A minibinder against a Lachnospiraceae flavodoxin

The target was a flavodoxin from Lachnospiraceae, with this sequence: MKEKSMMRYKVVFASRTGNTELLAKKIYHAIDDPSKDIERISSSTSAFDADVYLVGFWVDRGTCSPEVMDFLDSIHNKDVILFGTCGTGQDEIYYNRLTRMISGLVPGDNRYLGTYLCQGKMPMTVRKRYEEWLKDEKMAARAEYMIRNFDEALLHPNEQDLDCAVGFVHRMLEKCSLSGGRELNTKE

The starting design was a helical minibinder of 65 residues: VDEEEEKEEILYIIRQFVKRVKKRDKEQQEKLLEVLVEVAIENGLLKILGMSEEQLKKYFKKLLQ

Computed backbone of the complex, before any changes:
């Protein structure tokens, strides 16, 4: 069992197909402080060995995975930054809803700083399900939309998504203030 | 994928989410319930679960009790 010194930043993520892992690695490298770590969520993942947690999740049918829910629930008295991937394309209203829902899992004694979401490719089993929905007259128009979204999602996460993630990280680091100097109480 | 298995998968995840929501104060619970319903509708979960919007709201409220 390794003994871990306190880090300034820790990137912690769950990823099923690699979308979120790609994003997590880009975010990790965007942190300009050497006091940083990155870890895939496991039963041994600590929530008390860093000042700032950047927690990565993937969205499946409107929610994050239970392992992410458990990890978020374990964070107390820290700065928390969220990031994730979902199959639904860039939809500001929907992304705001996802953000409100998932950030609501962060215990209230933490400082929630922000969330970044981008589209990520989905497995073919999802497309095949929508193709079956085409056979249902009540669902056909929705199924056509979901198939178009699926096909767009195959292009993501792309380089622009990753560049936006870097911009997001720089903005979150400014809110943390310890990376840039003496300001510790940045407004939300 | 088996329709019943997918439904059970979704219900399990919803129950896990609501379990954590129960730890929040009542005002936050109500806000999260509203968002959860909206997100479920947007993801086509009514069709998968075989529920109306009103049945889904009732189910979520029951889980919060």
């Amino acid at each position: 069992m390794k003994e871990k010194s306190m880090m300034r930043y820790k990137v912690v993520f769950a990823s099923r197909t690699g979308n979120t892992e790609l994003l997590a690695k880009k975010i990790y490298h965007a942190i300009d402080d050497p006091s940083k770590d990155i870890e895939r969520i496991s039963s041994s993942t600590s929530a008390f060995d860093a000042d700032v947690y950047l927690v990565g999740f993937w969205v499946d049918r409107g929610t994050c995975s239970p392992e992410v829910m458990d990890f978020l629930d374990s964070i107390h008295n820290k700065d928390v930054i969220l990031f994730g991937t979902c199959g639904t394309g860039q939809d500001e209203i929907y992304y705001n809803r996802l953000t409100r829902m998932i950030s609501g899992l962060v215990p209230g004694d933490n400082r929630y700083l922000g969330t970044y979401l981008c589209q990520g490719k989905m497995p073919m089993t999802v497309r095949k399900r929508y193709e079956e929905w085409l056979k249902d007259e009540k669902m056909a128009a929705r199924a056509e939309y979901m198939i178009r979204n699926f096909d767009e999602a195959l292009l993501h996460p792309n380089e622009q998504d990753l560049d936006c993630a870097v911009g997001f990280v720089h903005r979150m680091l400014e809110k943390c203030s310890l990376s840039g100097g003496r300001e510790l109480n940045t407004k939300e | 994928v088996d329709e019943e298995e997918e439904k059970e998968e979704i219900l399990y995840i919803i129950r896990q989410f609501v379990k954590r929501v129960k730890k929040r104060d009542k005002e936050q619970q109500e806000k999260l319930l509203e968002v959860l319903v909206e997100v479920a509708i947007e993801n086509g979960l009514l069709k998968i679960l075989g529920m109306s919007e009103e049945q889904l709201k009732k189910y979520f409220k029951k889980l919060l009790q």

The site lay mostly on the target's helices and partly on its loops. It included a hydrophobic patch of M69, Y94, L98, M101 and L105, beside the loop from D60 to S65. Around these were the acidic D70 and D73, the basic R97 and R100, and an outlying stretch containing W133, D136 and M139. All the structures and binding changes here came from a model assessing predicted interfaces, and none was measured.

The first variant combined I13S and V35W, and it ranked far lower than the starting design. The binder's I13 had rested against the target's T63, whereas the small serine made no lasting contact. At binder position 35, valine had fitted against the target's R97, R100 and M101, and tryptophan kept only R97 and M101. A cavity at one position or crowding at the other could have been responsible.

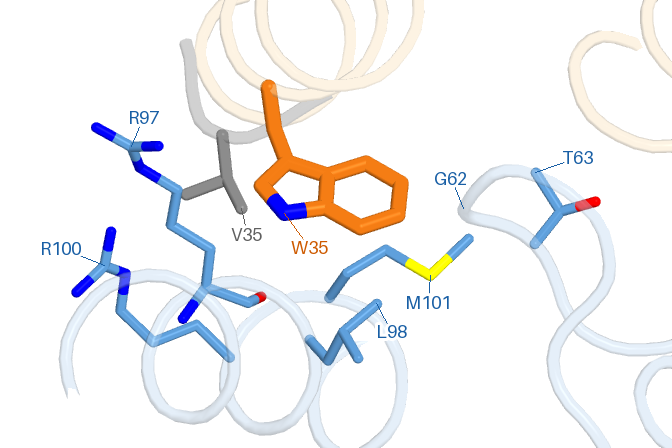
V35W near the target's R97, R100 and M101, with the old side chain in gray, the new one in orange and target residues in blue. These views use one predicted model apiece and draw its polar contacts as dashes; some don't hold up in repeat predictions, and the text doesn't count them.

With E9Y and Y12L, predicted binding was reduced. The binder's E9 had formed a salt bridge with the target's R61, while tyrosine only grazed D60, S65 and P66. Leucine at binder position 12 gave up a faint contact with P66, and the binder's R24 lost its salt bridge to the target's D73. Polar contacts seemed to have gone with little in return.

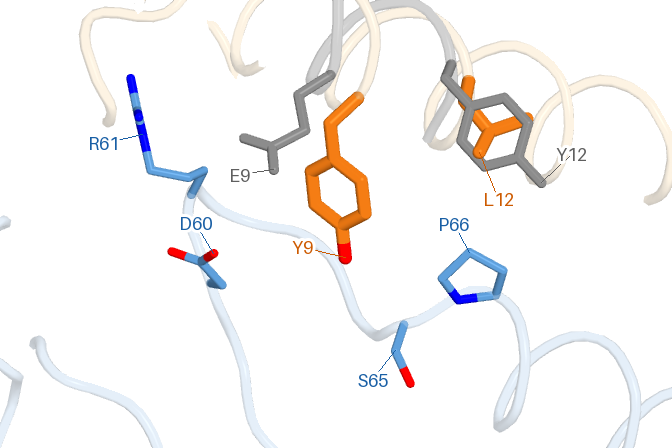
E9Y and Y12L beside the target's D60, R61, S65 and P66.

N43Q left predicted binding essentially unchanged. The binder's asparagine had touched the target's R61 and made a hydrogen bond to Y94. The longer glutamine simply leaned against Y94, which suggested that this hydrogen bond was dispensable. The starting design remained the running best.

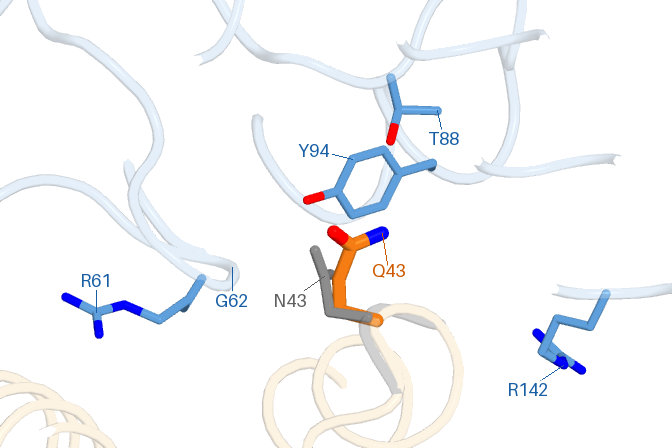
N43Q with the target's R61, Y94 and R142.

For I41A, the predicted effect was neutral. The binder's I41 had reached the target's R142 through a backbone hydrogen bond, and with alanine only a glancing contact remained. The isoleucine side chain apparently contributed little.

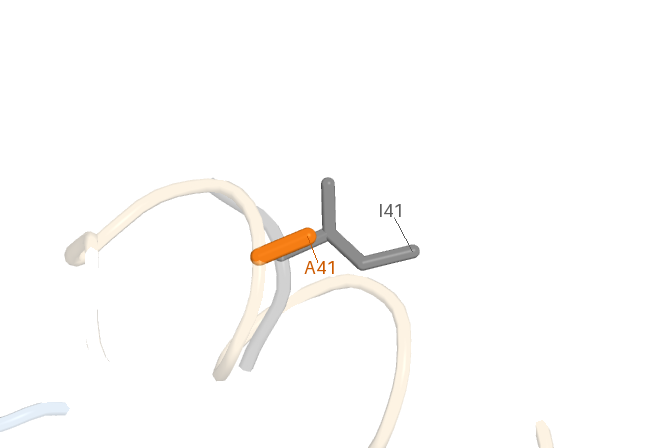
I41A, with no target residue near enough to be drawn.

F17H together with R24M caused a large decrease in predicted affinity. The binder's F17 had sat among the target's M69, M101 and L105. Histidine kept those neighbors and added a hydrogen bond to T63, but it put a polar ring in a greasy patch. The binder's R24 had formed a salt bridge with the target's D73 and hydrogen bonds to the backbone of G104 and L105, none of which methionine could supply. Either change might have been costly.

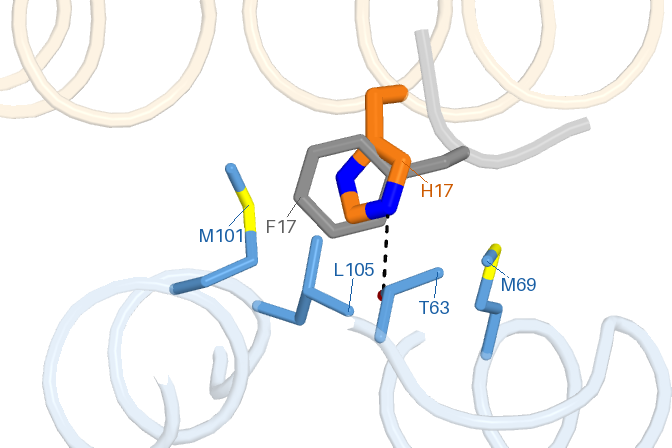
F17H among the target's T63, M69, M101 and L105.

The variant carrying K23R and E38A ranked lower. Arginine at binder position 23 preserved the lysine's salt bridge to the target's D73. Alanine at position 38 gave up the glutamate's salt bridges to the target's R97 and R100, though it still touched R97, and the binder's E42 lost contacts with Y94 and R142. The contacts pointed toward the alanine, but the pairing left that uncertain.

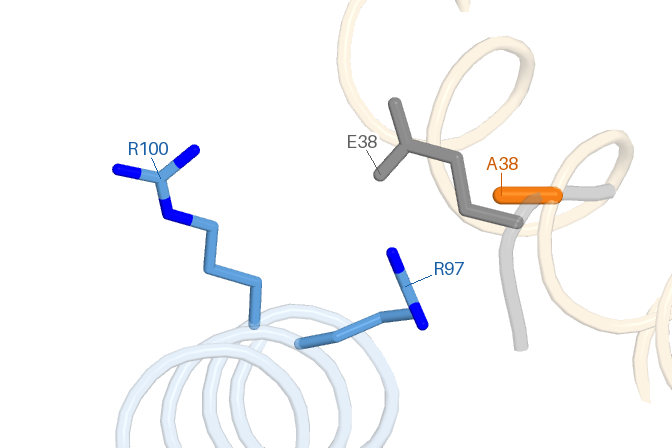
E38A facing the target's R97 and R100.

L36F improved predicted binding and became the running best. Both leucine and phenylalanine at this binder position lay against the target's M101, so no new partner explained the gain. The larger ring may have filled the space beside the methionine more completely.

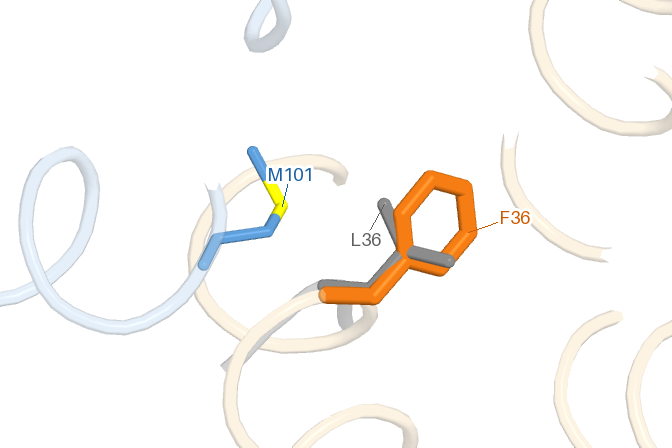
L36F next to the target's M101.

When I13R and E42F were added, predicted affinity increased, and both mutations were carried forward. The binder's I13 had by then been only skimming the target's loop, whereas arginine made hydrogen bonds to the T63 side chain and the backbone of T63 and C64. At binder position 42, phenylalanine gave up the glutamate's salt bridge to the target's R97, lay against T88 and Y94, and kept the backbone hydrogen bond to R142. Arginine suits exposed backbone carbonyls and an aromatic ring suits a tyrosine neighbor, so either could have helped.

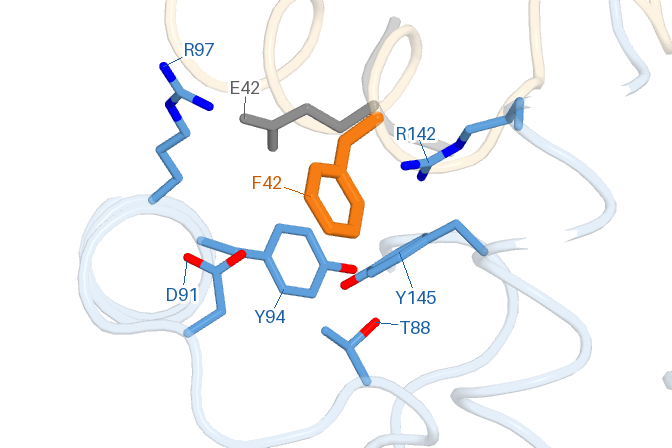
E42F with the target's T88, Y94, R97 and R142.

E38R ranked about level with the running best and was not kept. The binder's glutamate had formed a salt bridge with the target's R97, while arginine merely lay alongside it. Since even a charge reversal was tolerated, the salt bridge seemed less important than E38A had suggested. A long side chain covering R97 may have been enough.

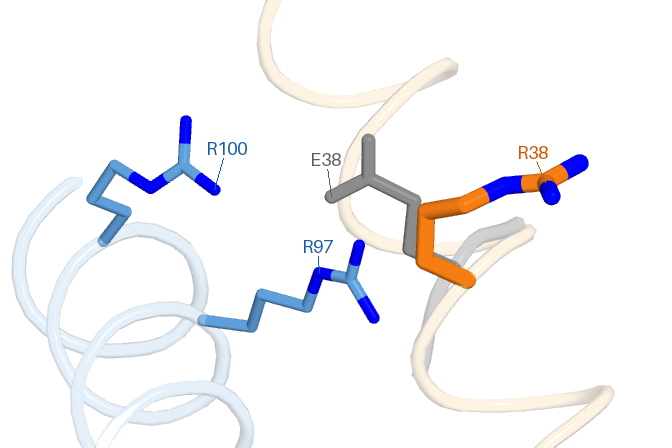
E38R opposite the target's R97 and R100.

Predicted binding was about the same with R20N and L32T. Asparagine at binder position 20 stayed against the target's M69 and replaced a salt bridge to D70 with a hydrogen bond. Threonine at position 32 kept the leucine's contacts with the target's M101 and G104. Meanwhile the binder's R24 traded some contacts at G104 and L105 for others at D73 and P107, so this edge appeared able to rearrange at little cost.

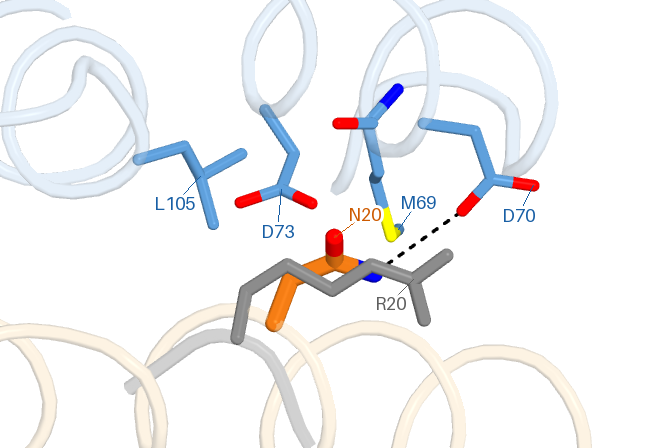
R20N near the target's M69, D70, D73 and L105.

The predicted effect of E3Y with E9L was positive, making this variant the running best. The binder's E3 had no stable partner, but tyrosine reached the target's W133 with a hydrogen bond. Leucine at binder position 9 replaced the salt bridge to the target's R61 with nonpolar contact, and the binder's R13 gained a hydrogen bond to the backbone of D60. An arginine's hydrocarbon stem can make a good surface for leucine, and staying on R61 may have distinguished it from the earlier tyrosine at position 9. The two mutations were not tested separately.

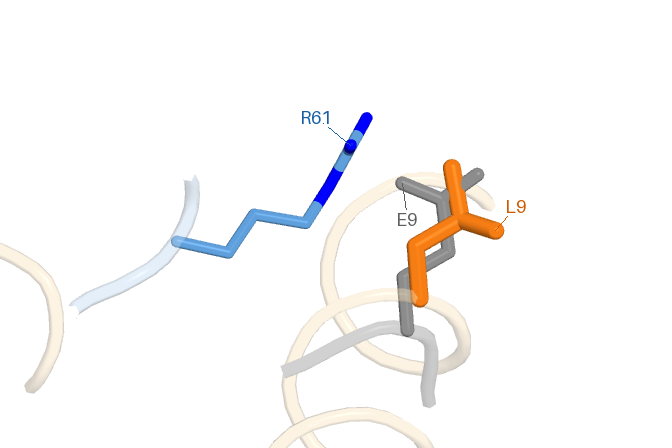
E9L against the target's R61.

Combining V21A with the reversion F36L reduced predicted binding. The binder's V21 had no regular target contact, and alanine only brushed L105. The binder's F36 had by this stage been nestled against the target's G62, T63 and M101, whereas leucine scarcely reached T63 and M101. Given the earlier gain from L36F alone, losing the ring was the likelier cause.

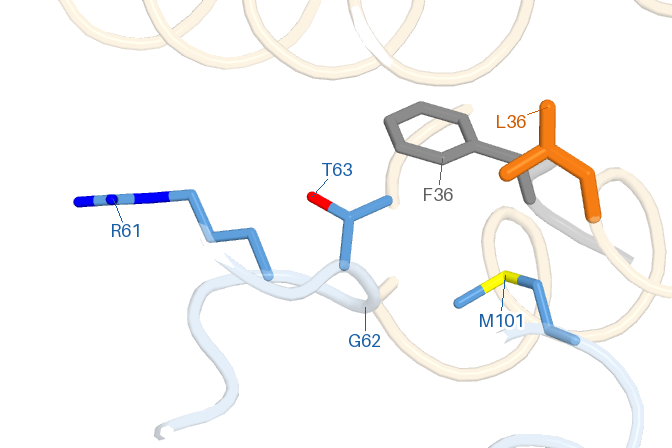
F36L beside the target's R61, G62, T63 and M101.

Predicted affinity decreased with F17V and V35A. The binder's F17 had spanned the target's T63, M69, M101 and L105, but valine reached neither M69 nor L105. Alanine at binder position 35 kept M101 and exchanged R97 for R100. Both mutations removed hydrophobic bulk around the target's M101, which probably left the center of the interface underfilled.

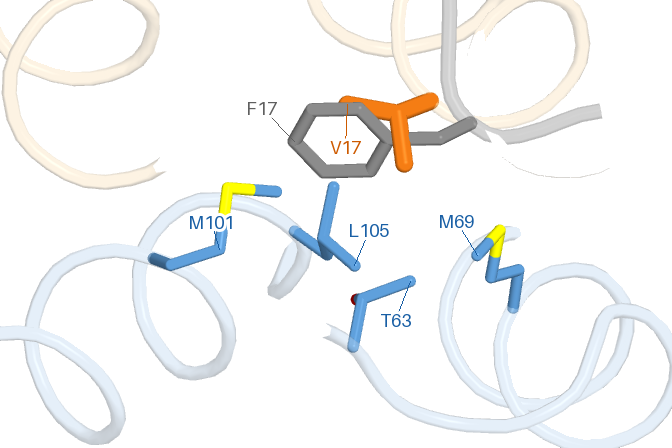
F17V with the target's T63, M69, M101 and L105.

K47Y made no appreciable difference to predicted binding. The binder's lysine had lain across the target's W133 and M139 and formed a salt bridge with D136. Tyrosine covered the same residues and offered D136 a hydrogen bond instead, apparently an even exchange.

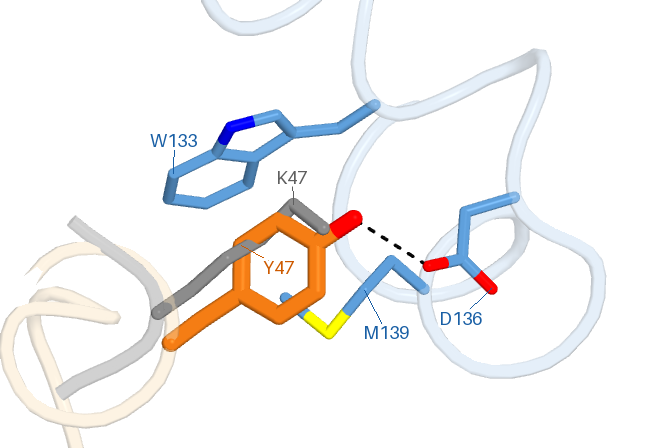
K47Y near the target's W133, D136 and M139.

A variant with R20I and V21A also ranked alongside the running best. Isoleucine at binder position 20 lost the salt bridge to the target's D70 but touched M69, D73 and L105, so nonpolar contact may have compensated. Neither valine nor alanine at position 21 engaged the target. That tolerance added to the case that F36L had caused the earlier drop when it accompanied V21A.

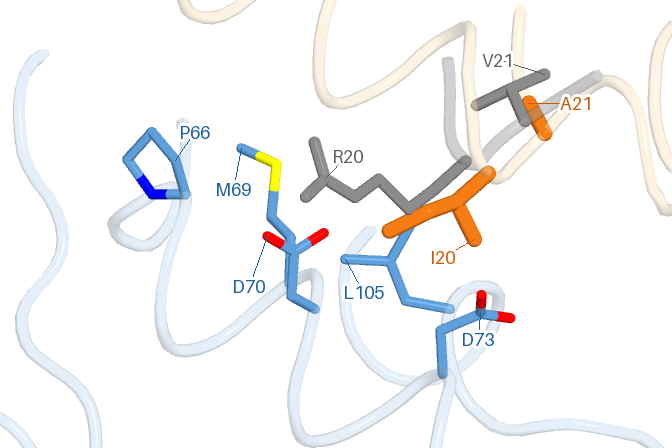
R20I and V21A, with the target's P66, M69, D70, D73 and L105.

For V35L with K47Y, predicted affinity held steady. Leucine at binder position 35 kept the target's R97 and M101 and added R100, while the binder's E38 lost its salt bridge to R100. Tyrosine at position 47 again swapped the salt bridge to the target's D136 for a hydrogen bond. Because K47Y had been neutral alone, leucine appeared to be an acceptable substitute for valine.

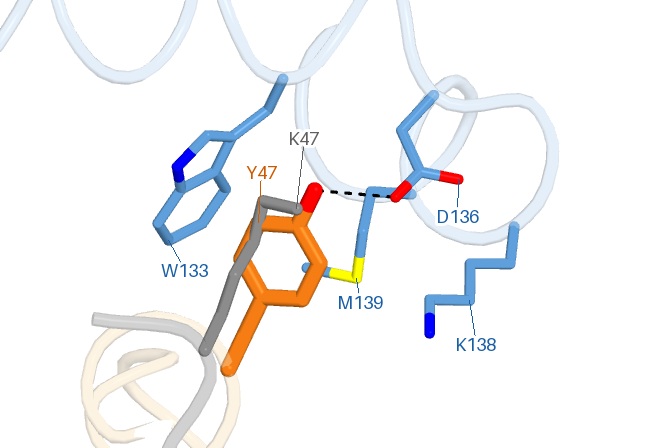
K47Y alongside the target's W133, D136, K138 and M139.

Pairing Q28K with K47Y had a neutral predicted effect. Lysine at binder position 28 settled against the target's G104, which glutamine had only grazed, and the tyrosine behaved as before. The binder's N43 lost its hydrogen bond to the target's Y94, again without an evident penalty.

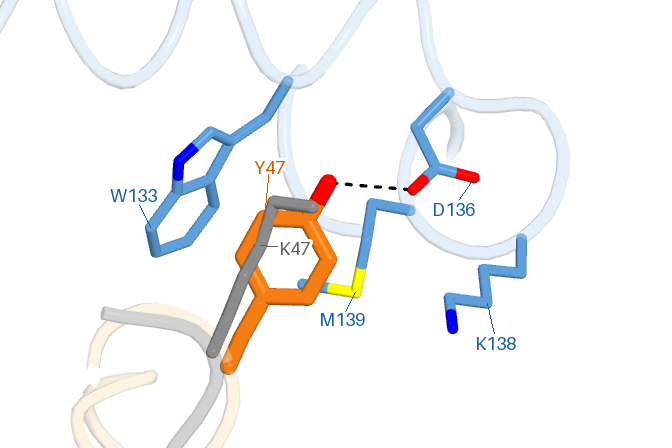
K47Y and the neighboring target residues W133, D136, K138 and M139.

Q28K with E38Q left predicted binding much as it was. The binder's new lysine again met the target's G104. Glutamine at binder position 38 lost the salt bridges to the target's R97 and R100, but it still lay along R97 and formed a hydrogen bond with it. As with E38R, a long side chain seemed to serve without a negative charge.

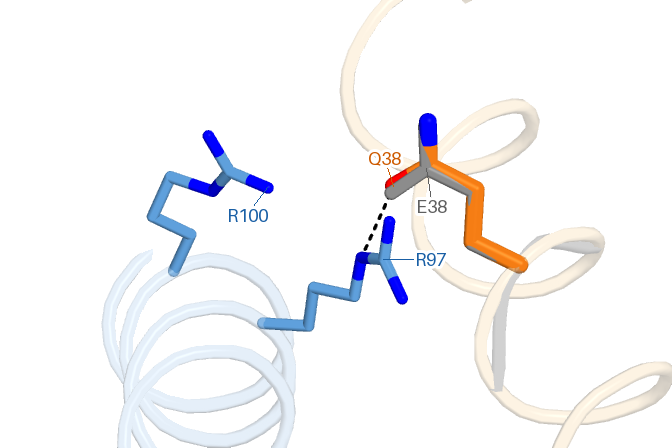
E38Q facing the target's R97 and R100.

The best design overall carried E3Y, E9L, I13R, L36F and E42F. It ranked far higher than the starting design, and its interface was predicted with confidence. Its sequence was: VDYEEEKELILYRIRQFVKRVKKRDKEQQEKLLEVFVEVAIFNGLLKILGMSEEQLKKYFKKLLQ

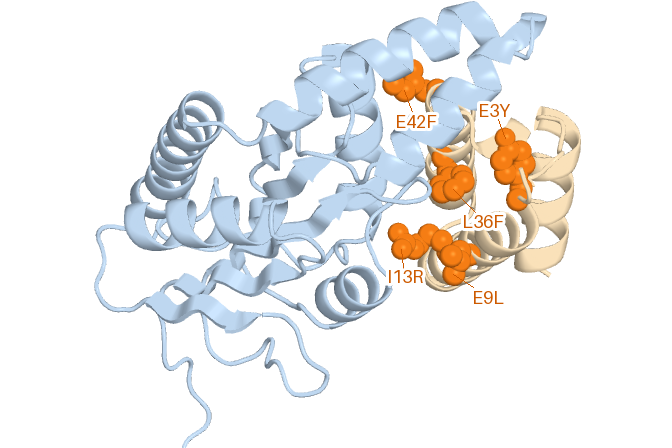
The final complex, with the target in pale blue, the binder in pale orange and the side chains that differ from the start as orange spheres.

Taken together, the predictions favored large hydrophobic side chains around the target's M101. The clearest case was phenylalanine at binder position 36, the only mutation that improved predicted binding alone. It was flanked by the binder's F17 and a medium aliphatic residue, valine or leucine, at position 35. The other gains came in pairs. One placed the binder's R13 against the target's loop backbone and F42 against Y94, and the other placed the binder's L9 along the target's R61 and Y3 at W133. At the rim, the predictions accepted several long side chains at binder position 38 and varied chemistry at 20, 28 and 47, where no particular salt bridge appeared essential.

The changes to avoid were mostly seen in pairs, so individual blame remained uncertain. On the binder, the predictions disfavored variants with a small or polar residue at 17, tryptophan or alanine at 35, leucine at 36, serine at 13, tyrosine at 9 or alanine at 38, as well as the one that removed R24 and its hydrogen bonds to the target's backbone.